User: The target is the Apea-like HEPN domain-containing protein from Faecalibacterium, and the design is a 93-residue minibinder.

Target: MKIRDFELKDQTVLEIGKFAILWNWFEKEFCHNECNYKELKKVAPYVKIDFQSQKDLAEVFEQRRFLFEQMIEEYVRTALYPDNAKRPKTEPEERKAMEGFLAQKEEYIVLGCLMSIYRIRCNMMHGLKIVEQLDDQYELFKAVNGVLESIR

Starting design: GPSRADRREYEATLRELRRANRELIRQARREGATPAQLRKYRRQFRKLLRNAVEYQRRKNLSGPEFRRYAEQAFKLLRDYVRYEVRTGRPYRL

The predicted pose of the binder on its target:
Amino acid sequence: MKIRDFELKDQTVLEIGKFAILWNWFEKEFCHNECNYKELKKVAPYVKIDFQSQKDLAEVFEQRRFLFEQMIEEYVRTALYPDNAKRPKTEPEERKAMEGFLAQKEEYIVLGCLMSIYRIRCNMMHGLKIVEQLDDQYELFKAVNGVLESIR
Amino acid sequence: GPSRADRREYEATLRELRRANRELIRQARREGATPAQLRKYRRQFRKLLRNAVEYQRRKNLSGPEFRRYAEQAFKLLRDYVRYEVRTGRPYRL
């Protein structure tokens, strides 16, 4: 499929489209406002995620561990405004949750998983992803969508 | 446990990836990667291999399955390294 000058596989474009719909559904159903860390912390105790689905996503992140570590370090605001951006006061808690999810620590699985997905959404919506390389992220979006589709 | 053929394939895969990584590091240096970047990329490669072997054991992957998994992981690392060095910008999830 060609979108402007970008050639992407149809399956990639479809999976990203699913992600946009699923995240919009989740945000409307569970979050009062944007599903940032503060909102996700409030809703995580009430969100149920299929264990295998979240484990599959964690394994996709593990295969790309260097990118996951970079995502933890680099917020949208600090990427867009590197000279003056402030790190959020919640950064230590966000890191602990996301690292705990990757390490499969039970107390962090839901919150860390959701926080990781939120960070992917932020990168996608603020132009921080490289469009030419989205086909390399098909398995990531597929695993993310597996988690979102499993939510009750 | 793994068959002799599977063990041979694991070893061949690791040997080939180490060679490919040495070439990647040499290219990154030629293209202007800093010493700090090169140390980071070498460390990330070592973690990549360790994680791939652990995954093989946990999932009981055959030789060909391990090769497919590890080669995909390396491709992602290689693309990350090349993008950062050539553009000066981080590759992002």
């Amino acid at each position: 499929m060609k979108i402007r000058d970008f050639e992407l596989k149809d399956q990639t474009v479809l999976e990203i489209g699913k992600f946009a719909i699923l995240w919009n559904w989740f945000e409307k159903e569970f979050c009062h406002n944007e599903c940032n860390y503060k909102e996700l912390k409030k809703v995580a105790p009430y969100v149920k995620i299929d264990f295998q689905s979240q484990k599959d996503l964690a394994e996709v992140f593990e295969q790309r561990r260097f990118l996951f570590e970079q995502m933890i370090e680099e917020y949208v605001r600090t990427a867009l405004y590197p000279d003056n951006a402030k790190r959020p006061k919640t950064e230590p808690e966000e890191r602990k949750a996301m690292e705990g999810f990757l390490a499969q620590k039970e107390e962090y699985i839901v919150l860390g998983c959701l926080m990781s997905i939120y960070r992917i959404r932020c990168n996608m919506m603020h132009g921080l992803k490289i469009v030419e390389q989205l086909d390399d992220q098909y398995e990531l979006f597929k695993a993310v969508n597996g988690v979102l589709e499993s939510i009750r | 446990g793994p068959s002799r053929a599977d063990r041979r394939e694991y070893e061949a895969t690791l040997r080939e990836l180490r060679r490919a990584n040495r070439e990647l590091i040499r290219q990154a240096r030629r293209e202007g990667a800093t010493p700090a970047q090169l140390r980071k990329y070498r460390r990330q490669f070592r973690k990549l291999l360790r994680n791939a072997v652990e995954y093989q054991r946990r999932k009981n992957l055959s030789g060909p399955e391990f090769r497919r998994y590890a080669e995909q992981a390396f491709k992602l690392l290689r693309d990350y390294v090349r993008y950062e060095v050539r553009t000066g910008r981080p590759y992002r999830l």

How does the design sit?

Expert: Its second and third helices lie against the target's helical stretch from E59 to Q70. In its terminal loop, Y91, R92 and L93 reach target residues including L67, E74, I130 and L140. All structures and binding effects here are computed, and none has been tested experimentally.

User: What does Y69L do in the binder's third helix?

Expert: Y69 rests against target Q63 and hydrogen-bonds to it through the backbone. The substitution is predicted to be neutral, so the start remains the incumbent, the best design so far. Leucine touches target Q63 and F66, perhaps offsetting packing lost by binder Y55 and Y80.

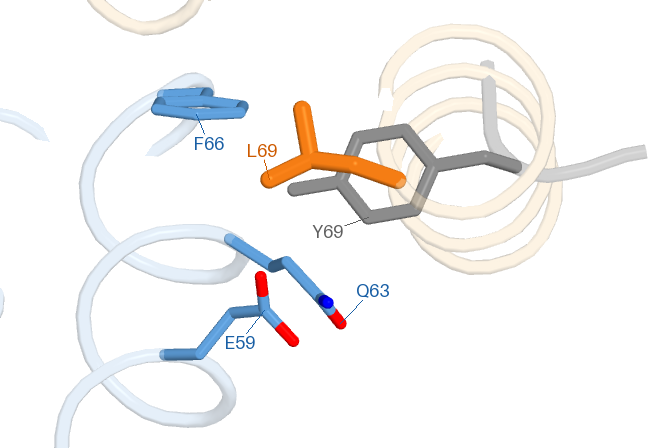
Y69L is shown with the old side chain in gray, the new one in orange, and target E59, Q63 and F66 in blue. Dashes in these pictures mark polar contacts in a single prediction; only those that persist from model to model count as bonds in the text.

User: And Y83S, farther along that helix?

Expert: Y83 leans on target I130. Serine is predicted to boost binding greatly and is carried forward. It hydrogen-bonds to target Q133, while binder R89 takes over against I130 and binder Y91 engages target Q137. The smaller side chain may let the terminal loop settle differently.

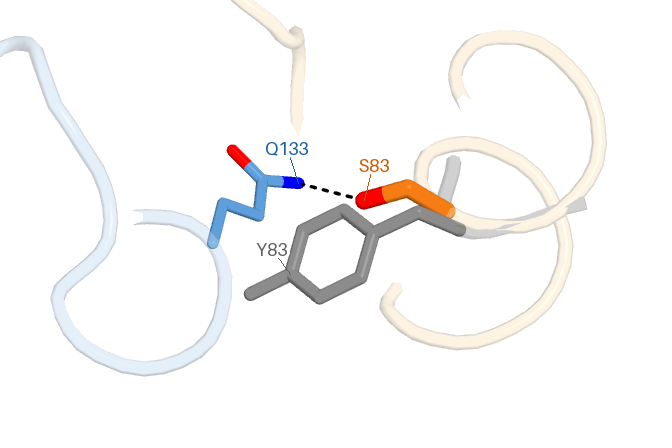
Y83S appears beside target Q133, with the old binder laid onto the new pose.

User: What about R58K in the second helix?

Expert: R58 forms a salt bridge with target E62 but lies near the positive target R65. Predicted binding is about unchanged, and the incumbent stays. Lysine only grazes target A103, so losing an attraction and a repulsion together may even out.

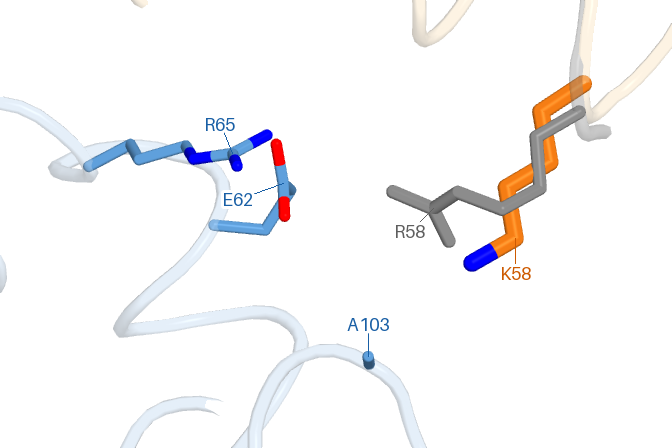
R58K is shown with target E62, R65 and A103.

User: How does R92W fare in the terminal loop?

Expert: R92 pairs with target E74, and its backbone hydrogen-bonds to target K129 and Q137. The calculation neither favors nor disfavors tryptophan, so arginine stays. The ring lies against target E74, A79, N123 and L128, which may compensate for the lost salt bridge.

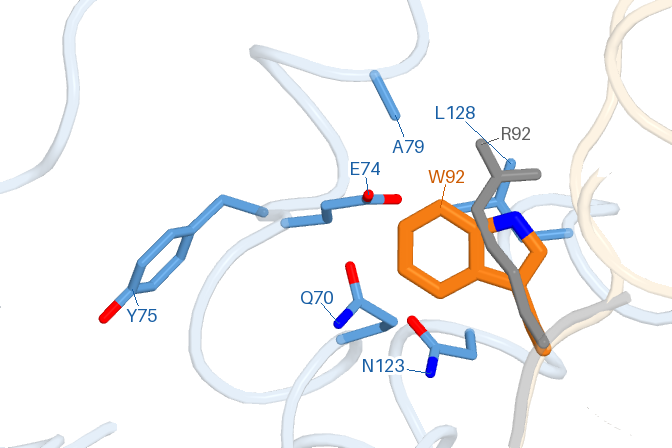
R92W is shown among target E74, A79, N123 and L128.

User: What happens with Y69L now that the binder carries S83?

Expert: Here Y69 contacts target E62 and Q63, and its side chain hydrogen-bonds to the E62 backbone. The substitution is predicted to impair binding severely and is dropped. The variant cannot be placed reliably on the target. The incumbent's pose may now depend on the tyrosine hydroxyl, which would explain why the same substitution is tolerated in the starting design.

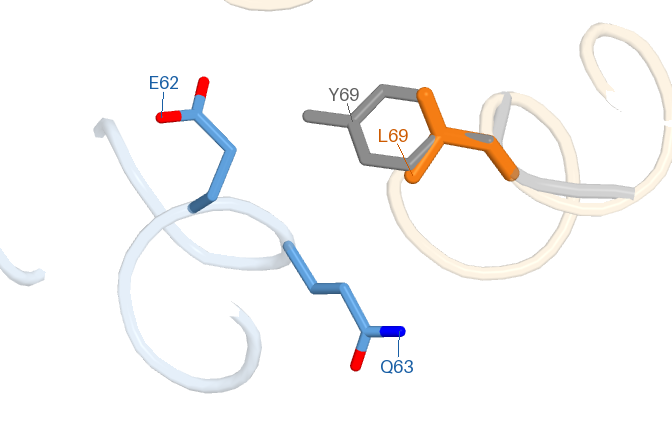
Y69L appears near target E62 and Q63, with the variant laid onto the earlier design's pose.

User: What does N51S do in the second helix?

Expert: N51 sits against target R65. This step is predicted to be neutral and is not kept. Serine scarcely reaches R65, and binder E54 loses its salt bridge there, but binder Y80 gains a hydrogen bond to target Q70, possibly balancing the losses.

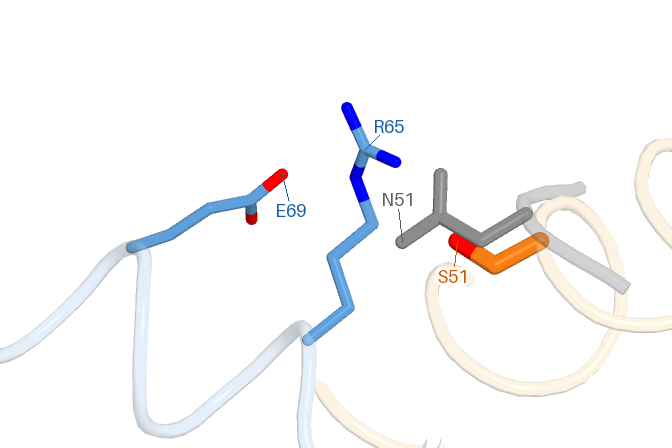
N51S is shown with target R65 and E69.

User: And Y55D, one turn along?

Expert: Y55 hydrogen-bonds to target E59 and lies against target E62. Aspartate is predicted to diminish binding, so tyrosine stays. Although D55 pairs with target R65, it brings negative charge close to E62, and binder Y69 loses its bond to that residue's backbone. These costs probably outweigh the new pairing.

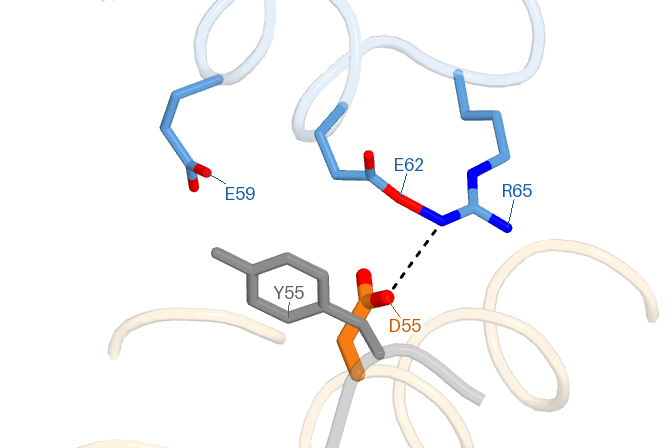
Y55D is shown with target E59, E62 and R65.

User: Back in the loop, what about R92K?

Expert: R92 has its salt bridge to target E74 and backbone bonds to target K129 and Q137. Lysine is disfavored by the calculation and set aside. It keeps the salt bridge and loses the K129 bond, but the tolerated tryptophan loses that bond too, so the contacts do not explain the difference. A broad, flat group may matter more here than charge.

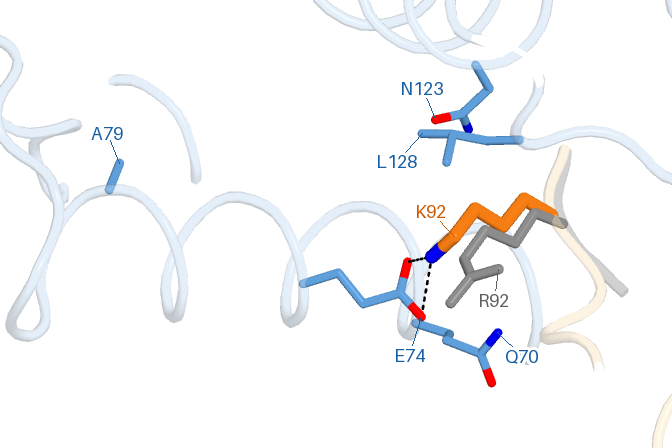
R92K is shown among target E74, N123 and L128.

User: What does L93K do at the binder's C-terminus?

Expert: L93 nestles against target F61, L67 and L140, with backbone bonds to target N123 and K129. The substitution is predicted to be highly deleterious, and leucine stays. No dependable bound arrangement emerges, plausibly because a charged group is costly to bury among nonpolar side chains.

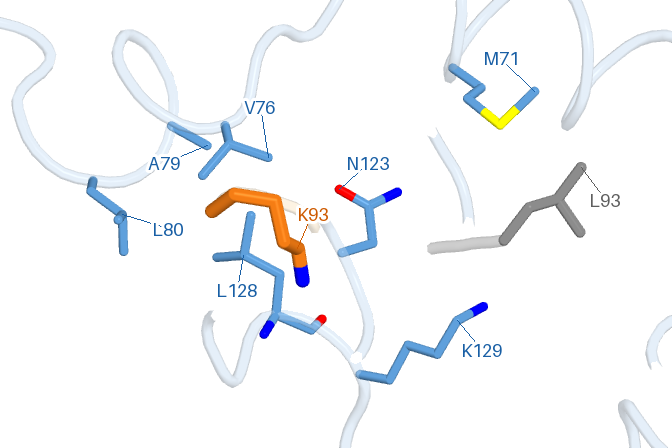
L93K appears near target M71, N123, L128 and K129, with the variant laid onto the earlier design's pose.

User: How about A73N in the third helix?

Expert: A73 makes only glancing contact with target Q63. Asparagine is predicted to improve binding greatly and joins S83 in the incumbent. It hydrogen-bonds to the backbone of target Q63, R65 and F66 and rests against F66. Its short amide seems well placed to satisfy exposed backbone groups. Binder Q44, L48 and N51 also gain contacts.

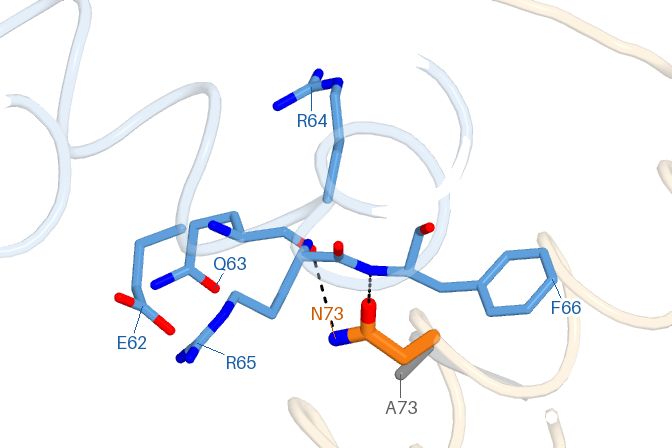
A73N appears with target Q63, R65 and F66, with the old binder laid onto the new pose.

User: And N73H at that same position?

Expert: N73 holds the backbone of target Q63, R65 and F66. Histidine is strongly disfavored by the calculation, so asparagine remains. The ring bonds to the backbone of target E62 and R65, while binder L48, Y69 and Y91 each lose some packing. Its bulk probably disturbs the surrounding fit.

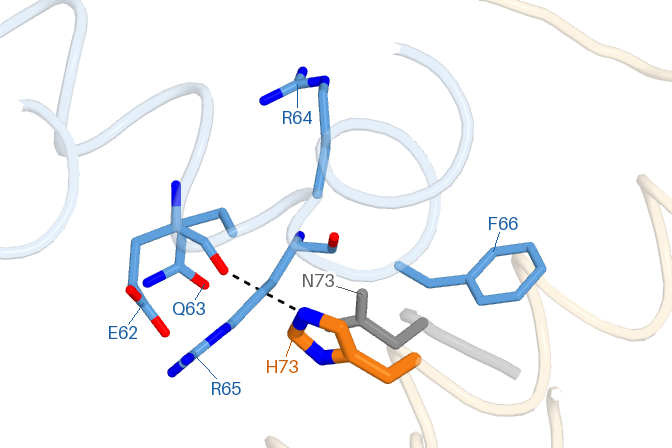
N73H is shown against target residues E62 through F66.

User: What does L76D do, a turn farther on?

Expert: L76 touches target R64 and L67. This step is predicted to be beneficial, and D76 enters the incumbent. Aspartate keeps the L67 contact and forms a salt bridge with R64. That attraction, along with a new bridge from binder K75 to target D136, likely outweighs having binder D76 and D79 near the same acidic residue.

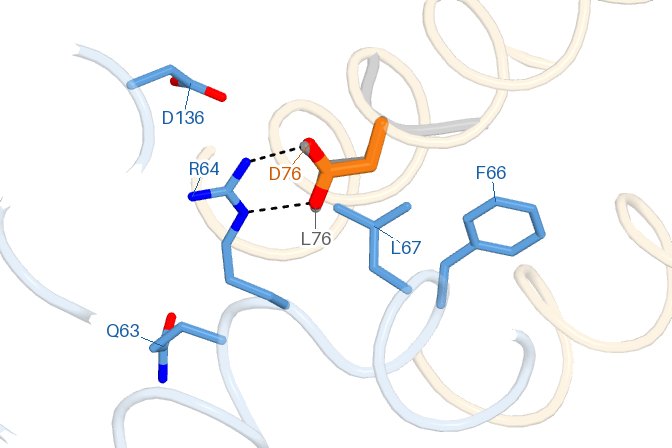
L76D is shown with target R64, L67 and D136.

User: What about Q44Y in the second helix?

Expert: Q44 contacts target F66 and hydrogen-bonds to target Q70. Tyrosine is predicted to leave binding much the same and is not adopted. It preserves both interactions and adds packing against Q70, but binder L48 and N73 lose theirs against F66, suggesting an even trade.

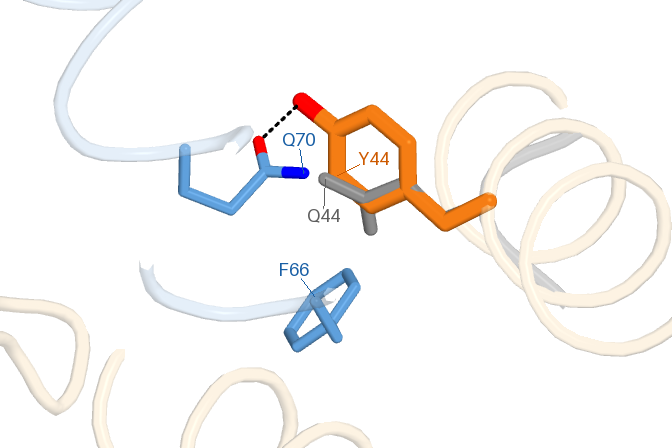
Q44Y is shown with target F66 and Q70.

User: How does D76Q fare?

Expert: D76 pairs with target R64, touches target L67 and lies near target D136. Glutamine is predicted to impair binding, so aspartate stays. Q76 still touches R64 and L67 and bonds to the backbone of target Q63, but the salt bridge is gone. Together with the leucine result, this suggests that negative charge is what helps here.

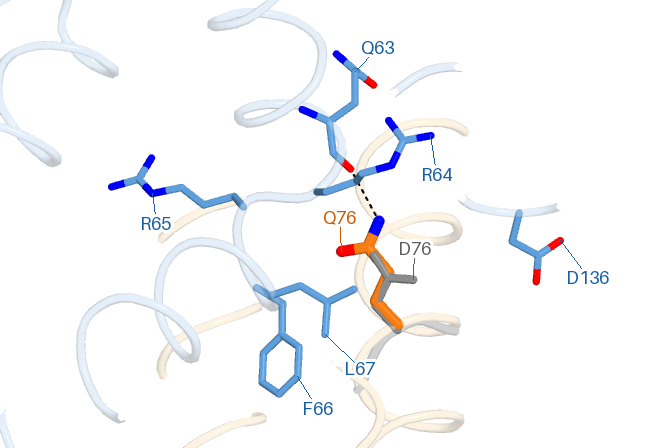
D76Q is shown with target Q63, R64, L67 and D136.

User: And N73K?

Expert: N73 still bonds to the backbone of target Q63, R65 and F66. Lysine is predicted to diminish binding sharply and is not kept. It reaches only Q63, while binder Y55 and Y69 lose hydrogen bonds to the target. Like histidine, it seems unable to reproduce the compact amide's geometry.

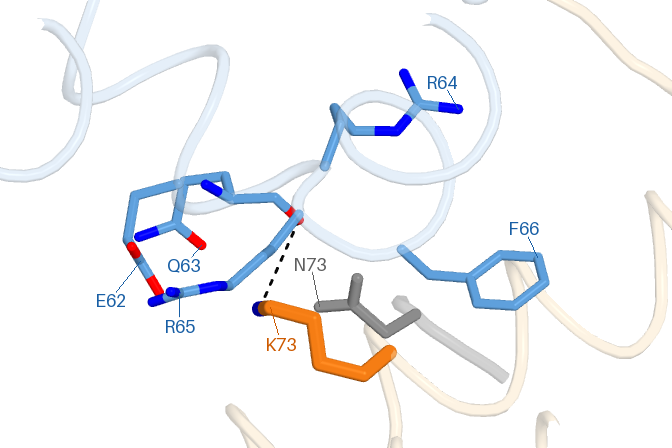
N73K is shown against target residues E62 through F66.

User: Which design ranks highest overall?

Expert: The one combining Y83S, A73N and L76D. It is predicted to bind far better than the start, with a confidently modeled interface.

Final design: GPSRADRREYEATLRELRRANRELIRQARREGATPAQLRKYRRQFRKLLRNAVEYQRRKNLSGPEFRRYAEQNFKDLRDYVRSEVRTGRPYRL

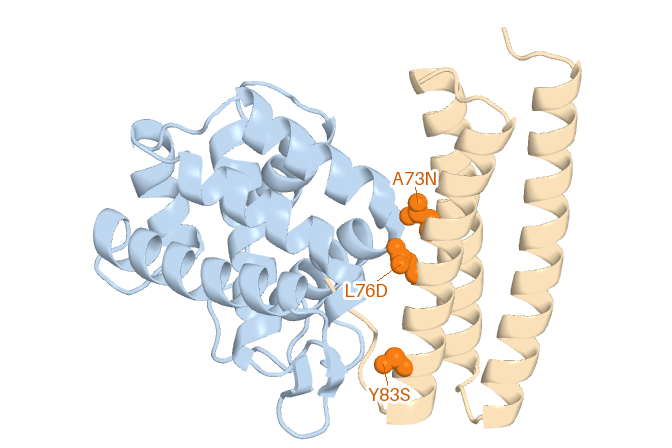
The whole final complex shows the target in pale blue and the binder in pale orange, with the side chains changed by A73N, L76D and Y83S as orange spheres.

User: What does this target want from a binder?

Expert: In the binder's third helix, the predictions favor asparagine at 73 to meet the target backbone around Q63 to F66, aspartate at 76 opposite target R64, and a small serine at 83 beside target Q133. Binder tyrosines at 55 and 69 suit the target's E59, E62 and Q63 patch. In the binder's loop, they favor nonpolar leucine at 93 against target F61, L67 and L140, and arginine or tryptophan at 92. Binder positions 44, 51 and 58 tolerate the substitutions tried.

The predictions argue against lysine at binder positions 73, 92 or 93, histidine at 73, aspartate at 55, giving up the charge at 76, and leucine at 69 once serine occupies 83.